Researcher: The target is a bacterial restriction endonuclease.

Its sequence: MSMKLAYTYEDHHSAGAEWDRRDLKEWLTDVFEAPAVKIAPRCTPDVRKHVETEFLKEGWALNVNLDQAHGLSVFAMQDDLAFQLQTGNMSRAPYDLLKLQYLFQSQKIEAAGIALPTREAAKIIGDNIANAERVIKELELFDRVITVPILVVAFE

The starting minibinder: MTAKEKLKELFKQQKKLFKKVMEGKVTEEEYIEASRYFIEELGEVFDQLDDDDLEGIDFLDYLN

Structure prediction before any mutation:
């Protein structure tokens, strides 16, 4: 019911080390251990508002236009990290991964994170909501395609 | 072509690109350029679609 991390982070290409050496991994855990945020039908705005607030307080730039005049954006960036919060439709998750990969290949970031609900939390939130287990499967399938270090944050 | 139909087509093409990358058939430059193309096209399409329009569309449907 209250928002918390579902399990230890899932590391794609050793992303955990990249977050650790920047001393941000414990802070990120605290963001998603938020008892005041309730996982419920249509809770996406509440989750997003909370995460935006915490990222701003830690000095992240929000809703960063990645652009070379093409309208690309990511949820947040700080230094050489990008972070994406996906609480919407499952069809948007592959797009998130491609954006993070493009930033990495373009040498704009060295590592990334993506936060999504667990499969069970996603079922509570709504129909066809993206979930962390699906993203983890995608990253396993596309291990040699999506090469950017990504820390997957699963919340419930 | 509707935005929804274009999304499905872009997903098919994106998966085809990913397969070529996995097979080592795409240079790094080709991958970056293709990724930029898909990011631009997908971004435009997603701007035209709401959550109801996206119901039943899943990138992994053909993989699962």

Modeller: All structures and binding effects here are computed, with nothing measured in the laboratory.

Researcher: The first candidate is Y31→Q/E55→N. Binder Y31, in helix 2, touches target Q105 and V145 and hydrogen-bonds to the V145 backbone. Binder E55, in the loop, only grazes target N89 and N128. What happens?

Modeller: Computed binding goes up, making this the best design so far. Q31 gives up V145 but hydrogen-bonds to Q105, while N55 bonds to both N89 and N128. Binder D51 also gains a backbone hydrogen bond to N89. Amides can both donate and accept hydrogen bonds, which may suit these polar partners, though neither mutation can be credited alone.

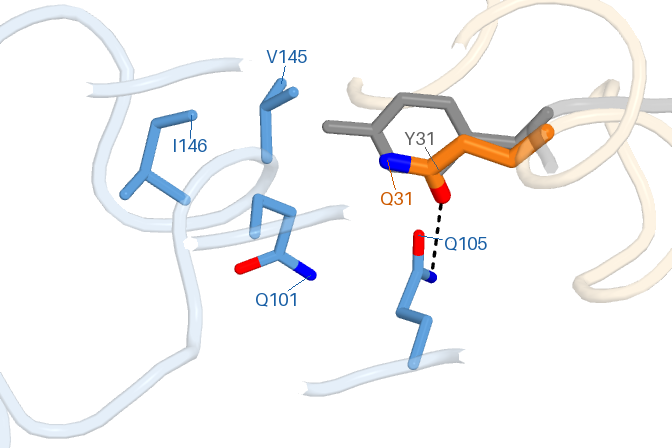
Y31→Q is shown with the old side chain in gray, the new one in orange, and target Q101, Q105, V145 and I146 in blue. Here and below, any dashes link polar atoms that lie close in one sampled model; a bond that most other predictions lack is treated as absent in the text.

Researcher: What about R36→K/L54→A? Binder R36, in helix 2, rests against target Y102, and L54 in the binder's loop meets target N89, S91 and R92.

Modeller: It scores level with the best design so far and is set aside. K36 still reaches Y102, plausibly because lysine also has a long stem. A54 only brushes N89 and S91, so the leucine's bulk appears dispensable here.

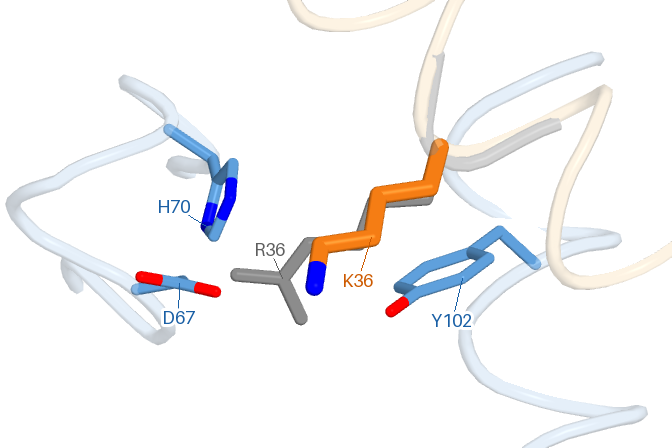
R36→K is shown beside target D67, H70 and Y102.

Researcher: Binder F18, in helix 1, sits among target L98, F142, V145 and I146. How does F18→N fare?

Modeller: It is predicted to bind far more weakly, so F18 stays. N18 touches F142 and V145 and hydrogen-bonds to the backbone of target L141, but loses L98 and I146. Binder M22 also loses its hold on F142 and V145. A small polar amide probably cannot replace a large ring against this hydrophobic patch, even with a new hydrogen bond.

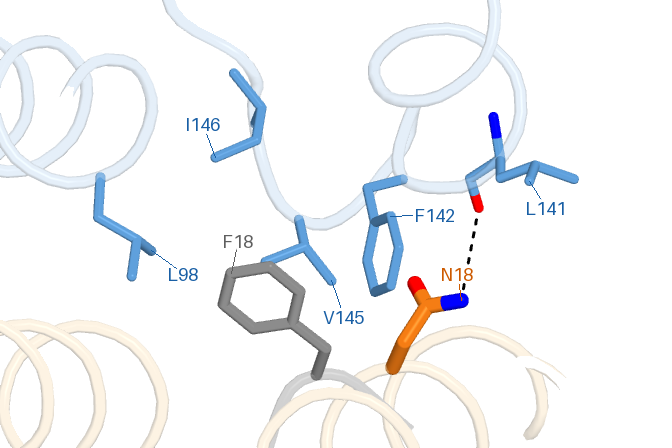
F18→N is shown among target L98, L141, F142, V145 and I146.

Researcher: F38→L/E40→K changes helix 2, where F38 has only marginal contact with target L98, as does E40 with target H70. What is the result?

Modeller: This scores above the best design so far, and both mutations are carried forward. L38 remains at the edge of L98, while K40 settles against H70. Binder G43 gains a backbone hydrogen bond to target Y95, and binder D51 bonds to the backbone of target N89. Lysine's longer reach may help, as may a subtle shift of the helix, but the two mutations' effects cannot be separated.

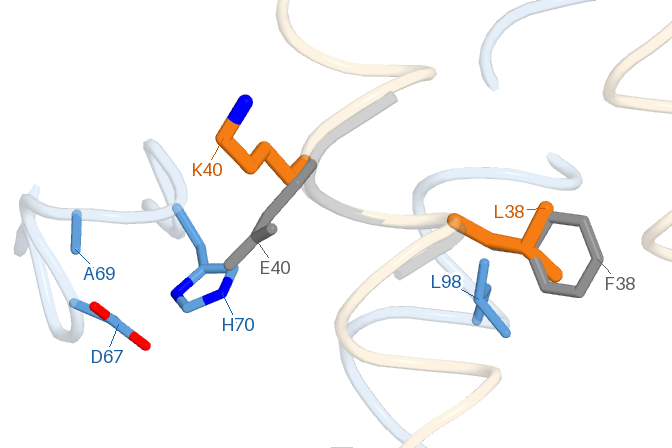
F38→L/E40→K is shown with target D67, A69, H70 and L98.

Researcher: In the binder's loop, L60 lies against target K137 and E138. What does L60→V do?

Modeller: Computed binding holds steady, and L60 is retained. V60 touches target R134 and E138, suggesting that either aliphatic residue can lie along the carbon stems of these charged side chains.

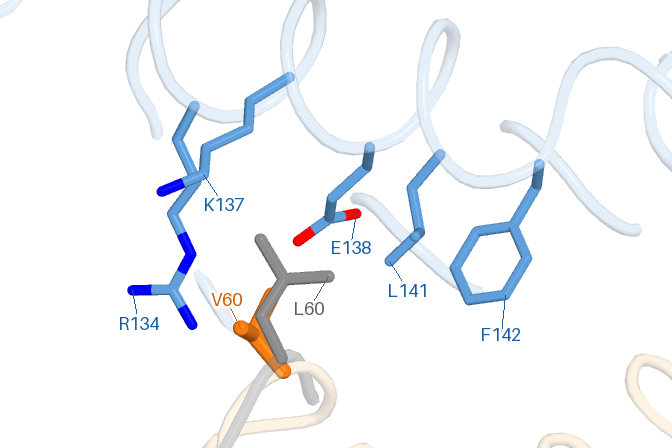
L60→V is shown near target R134, K137, E138, L141 and F142.

Researcher: And L49→Y? The backbone of this binder loop residue hydrogen-bonds to target R92.

Modeller: Predicted binding is about the same, so L49 stays. Y49 only skims R92, which now bonds to the backbone of binder F46, and binder L54 slips away from target N89 and R92. The ring seems to find no useful surface to cover.

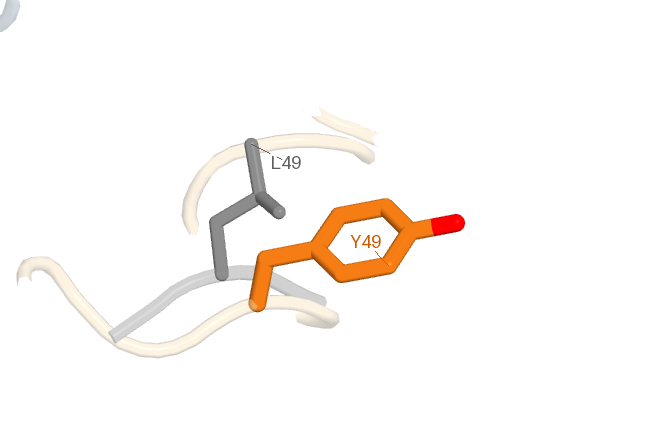
L49→Y is shown with no target residue close enough to be drawn.

Researcher: Next is I39→V/F46→W, in helix 2. I39 nestles among target L72, Y95, L98, K99 and Y102, with a backbone hydrogen bond to Y95. F46 covers target S91, R92 and Y95.

Modeller: Computed binding goes down, and the pair is dropped. V39 and W46 keep the same partners, although binder N55 no longer rests against target N128. The contacts do little to explain the decline. The smaller valine or the bulkier tryptophan may fit less closely.

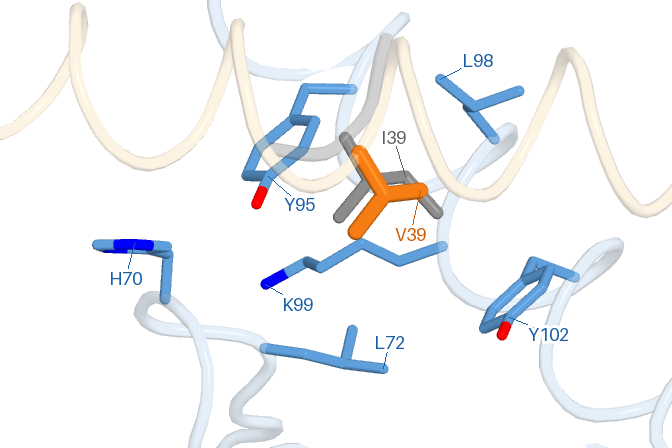
I39→V is shown among target H70, L72, Y95, L98, K99 and Y102.

Researcher: How about E28→Q/R36→L, also in helix 2? E28 scarcely reaches target Q105. In the best design so far, R36 touches target H70 and Y102 and hydrogen-bonds to the latter.

Modeller: The prediction is essentially unchanged, and neither mutation is kept. Q28 stays peripheral, and L36 touches both target rings without the hydrogen bond. Binder G43 also loses its bond to target Y95. Nonpolar contact may be enough at position 36.

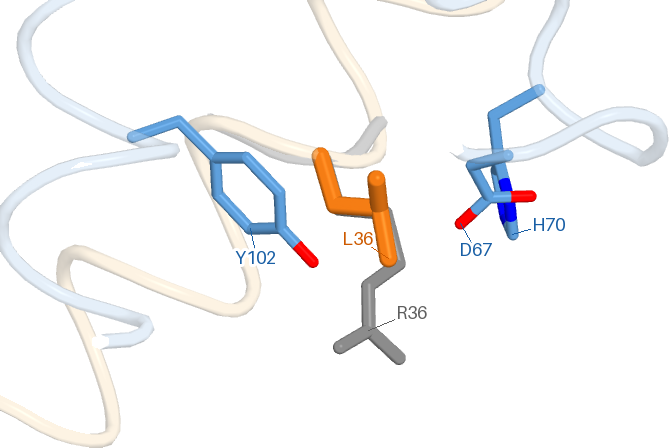
R36→L is shown beside target D67, H70 and Y102.

Researcher: Binder I32, in helix 2, leans on target Y102 and Q105. What follows from I32→A?

Modeller: It scores about even with the best design so far, which keeps I32. A32 only grazes Y102, and binder Q31 no longer sits snugly against Q105. This packing apparently contributes little.

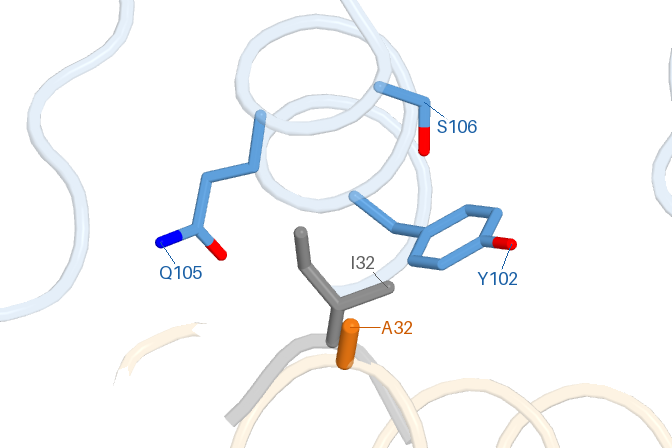
I32→A is shown with target Y102, Q105 and S106.

Researcher: Binder K15, in helix 1, has no consistent contact with the target. What about K15→M?

Modeller: This candidate is predicted to bind more tightly and becomes the best design so far. M15 reaches target F142, as binder L60 now does, although binder F18 loses contact with target L98. A flexible nonpolar side chain probably covers the F142 ring better than lysine, whose charged tip favors water.

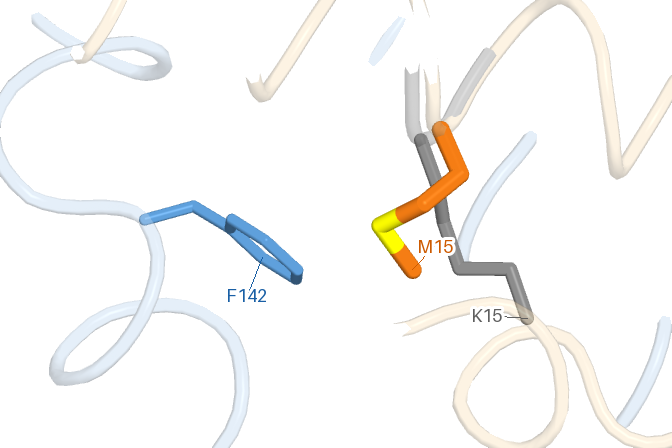
K15→M is shown next to target F142.

Researcher: F18→L/F46→Q changes both helices. F18 now touches target F142, V145 and I146, while F46 still meets target S91, R92 and Y95. How does it compare?

Modeller: It scores below the best design so far, so both phenylalanines stay. L18 loses I146. Q46 keeps R92 and Y95 and hydrogen-bonds to the S91 backbone, while binder F59 and L60 both lose F142. Reduced hydrophobic coverage is a likely cause, but either mutation could be responsible.

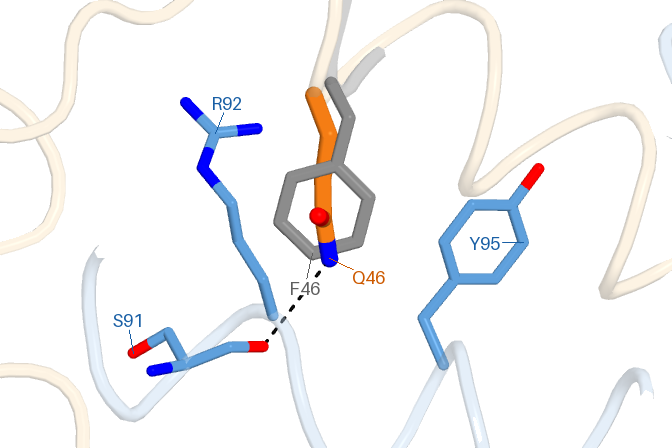
F46→Q is shown with target S91, R92 and Y95.

Researcher: Consider F18→Y/L54→I. F18 has those same partners, and L54 in the binder's loop touches target N89, S91 and R92.

Modeller: Computed binding hardly moves, and the pair is not adopted. Y18 holds target F142 and V145 but loses I146, I54 keeps the leucine's partners, and binder Q14 loses target L98. Since tyrosine gives up I146 without an evident penalty, an aromatic ring at position 18 may matter more than that particular contact.

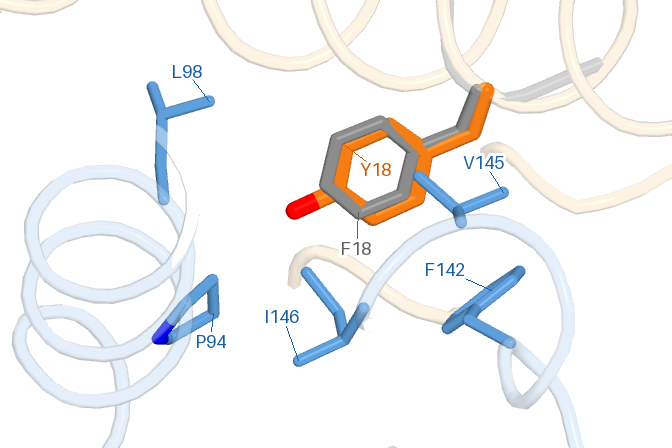
F18→Y is shown among target P94, L98, F142, V145 and I146.

Researcher: What happens with E28→D/D58→N? Binder E28 lies at the fringe of target Q105, and D58 in the binder's loop forms a salt bridge with target R134.

Modeller: Predicted affinity stays much the same, so neither is carried forward. D28 remains marginal. N58 loses the salt bridge and only brushes target M90, S91 and R134, and binder L60 also loses R134. The charge pair may offer little net benefit, as is common where water competes for both partners.

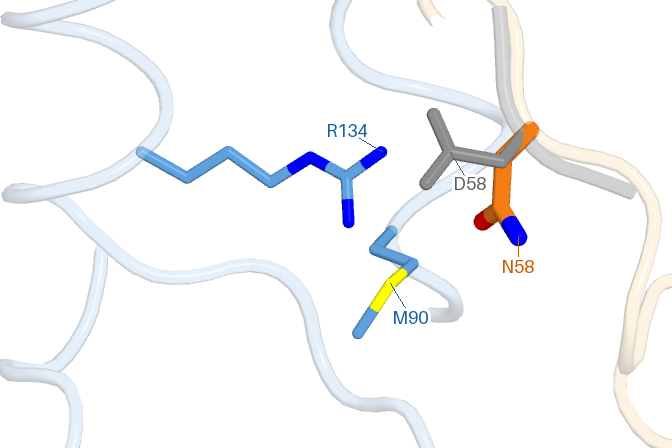
D58→N is shown near target M90 and R134.

Researcher: Now take I39→V/F46→P in helix 2. I39 contacts target L72, Y95, L98, K99 and Y102, and F46 lies over target S91, R92 and Y95.

Modeller: The pair is predicted to bind more weakly and is discarded. V39 loses K99 and its backbone bond to Y95, and P46 offers only a backbone bond to R92. Binder G43 and D51 lose hydrogen bonds to Y95 and N89 on the target, respectively, though binder D47 gains a salt bridge with R92. Proline removes the aromatic surface and may distort the helix, but its effect is not isolated.

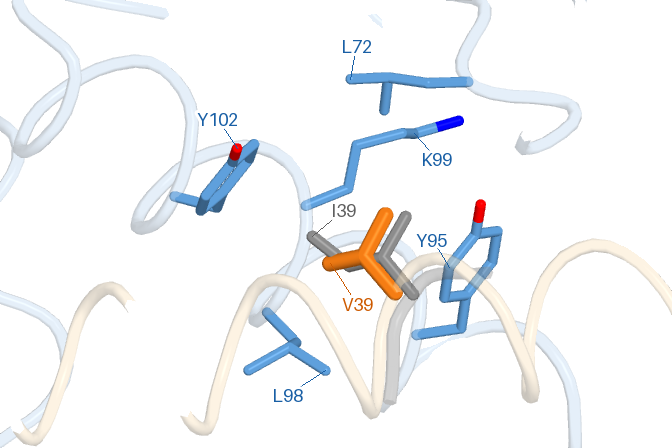
I39→V is shown with target L72, Y95, L98, K99 and Y102.

Researcher: And E28→P/I32→E, earlier in that helix? E28 just reaches target Q105, while I32 touches target Y102 and Q105.

Modeller: This ties with the best design so far, which stays as it is. P28 remains peripheral and E32 touches only Y102, a contact that binder S35 loses. Both positions seem permissive, perhaps because they lie at the rim of the interface.

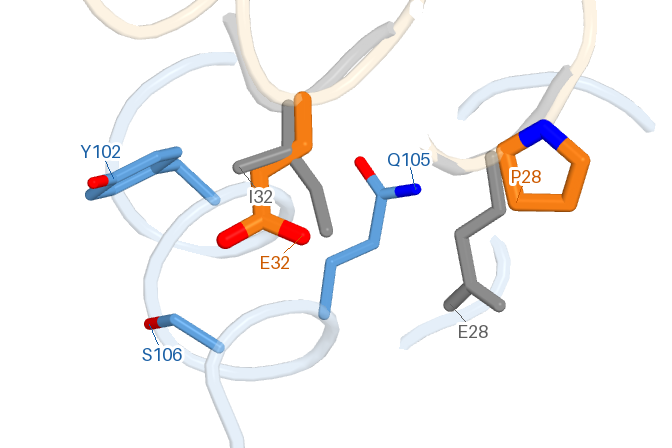
E28→P/I32→E is shown beside target Y102, Q105 and S106.

Researcher: What does I39→V/D58→Y give? Binder I39 sits among target L72, Y95, L98, K99 and Y102, and binder D58 pairs with target R134.

Modeller: There is no real change in computed binding, and neither mutation is kept. V39 preserves the isoleucine's contacts. Y58 trades the salt bridge for contact with target M90 and a hydrogen bond to target N128. Valine thus looks tolerable, which points toward position 46 in the earlier declines involving I39→V, unless Y58 is masking a cost.

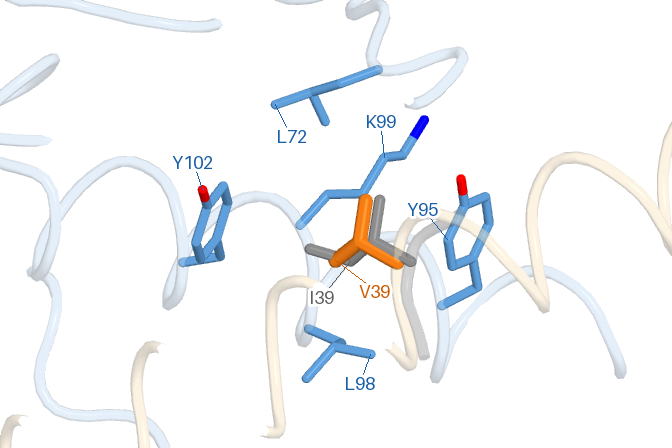
I39→V is shown amid target L72, Y95, L98, K99 and Y102.

Researcher: How does F11→L/L54→K fare? Binder F11, in helix 1, touches target S91, and binder L54 meets target N89, S91 and R92.

Modeller: It is predicted to bind about as tightly and is not taken up. L11 only skims target S91 and P94, while K54 moves to target D127 and makes a backbone hydrogen bond to target N128. Binder D51 lets go of N89, and the backbone of binder D53 bonds there instead. The loop seems able to rearrange and compensate.

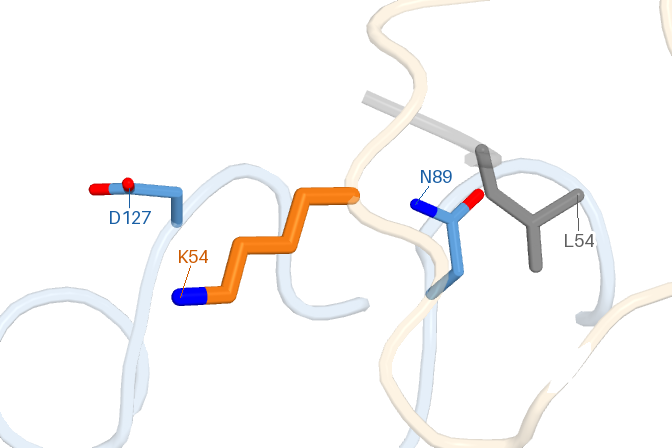
L54→K is shown near target N89 and D127, with the old binder laid onto the new pose.

Researcher: Which design is best overall?

Modeller: The one carrying K15→M/Y31→Q/F38→L/E40→K/E55→N. It scores far above the start, and its interface is predicted with confidence.

Its sequence: MTAKEKLKELFKQQMKLFKKVMEGKVTEEEQIEASRYLIKELGEVFDQLDDDDLNGIDFLDYLN

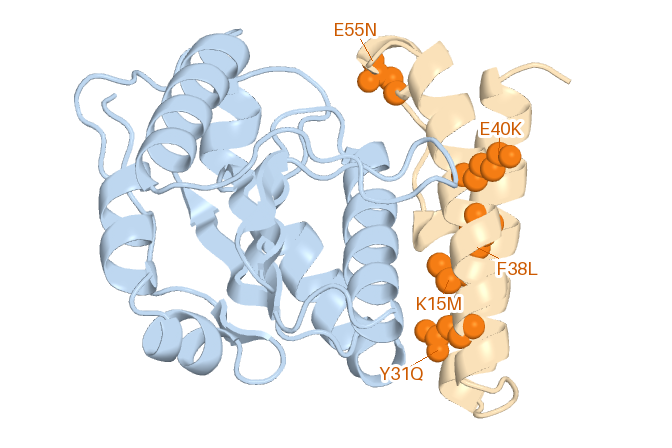
The whole final complex is shown with the target in pale blue, the binder in pale orange, and side chains that differ from the start as orange spheres.

Researcher: What does this target want from a binder?

Modeller: The predictions favor hydrophobic cover over target F142 and V145, with an aromatic ring at binder position 18 and methionine at 15, supported by binder V21, M22, F59, L60 and L63. Around target Y95, they favor phenylalanine at binder position 46 and accommodate a branched aliphatic residue at 39. Amides at binder positions 31 and 55 suit target Q105, N89 and N128, though their predicted benefit appears only as a pair, as does that of binder L38 and K40.

Binder positions 28, 32, 36, 54 and 58 each tolerate varied replacements. The clearest thing to avoid is a small polar residue at 18. Leucine there, and tryptophan, glutamine or proline at 46, also look unfavorable, although that evidence comes from paired mutations.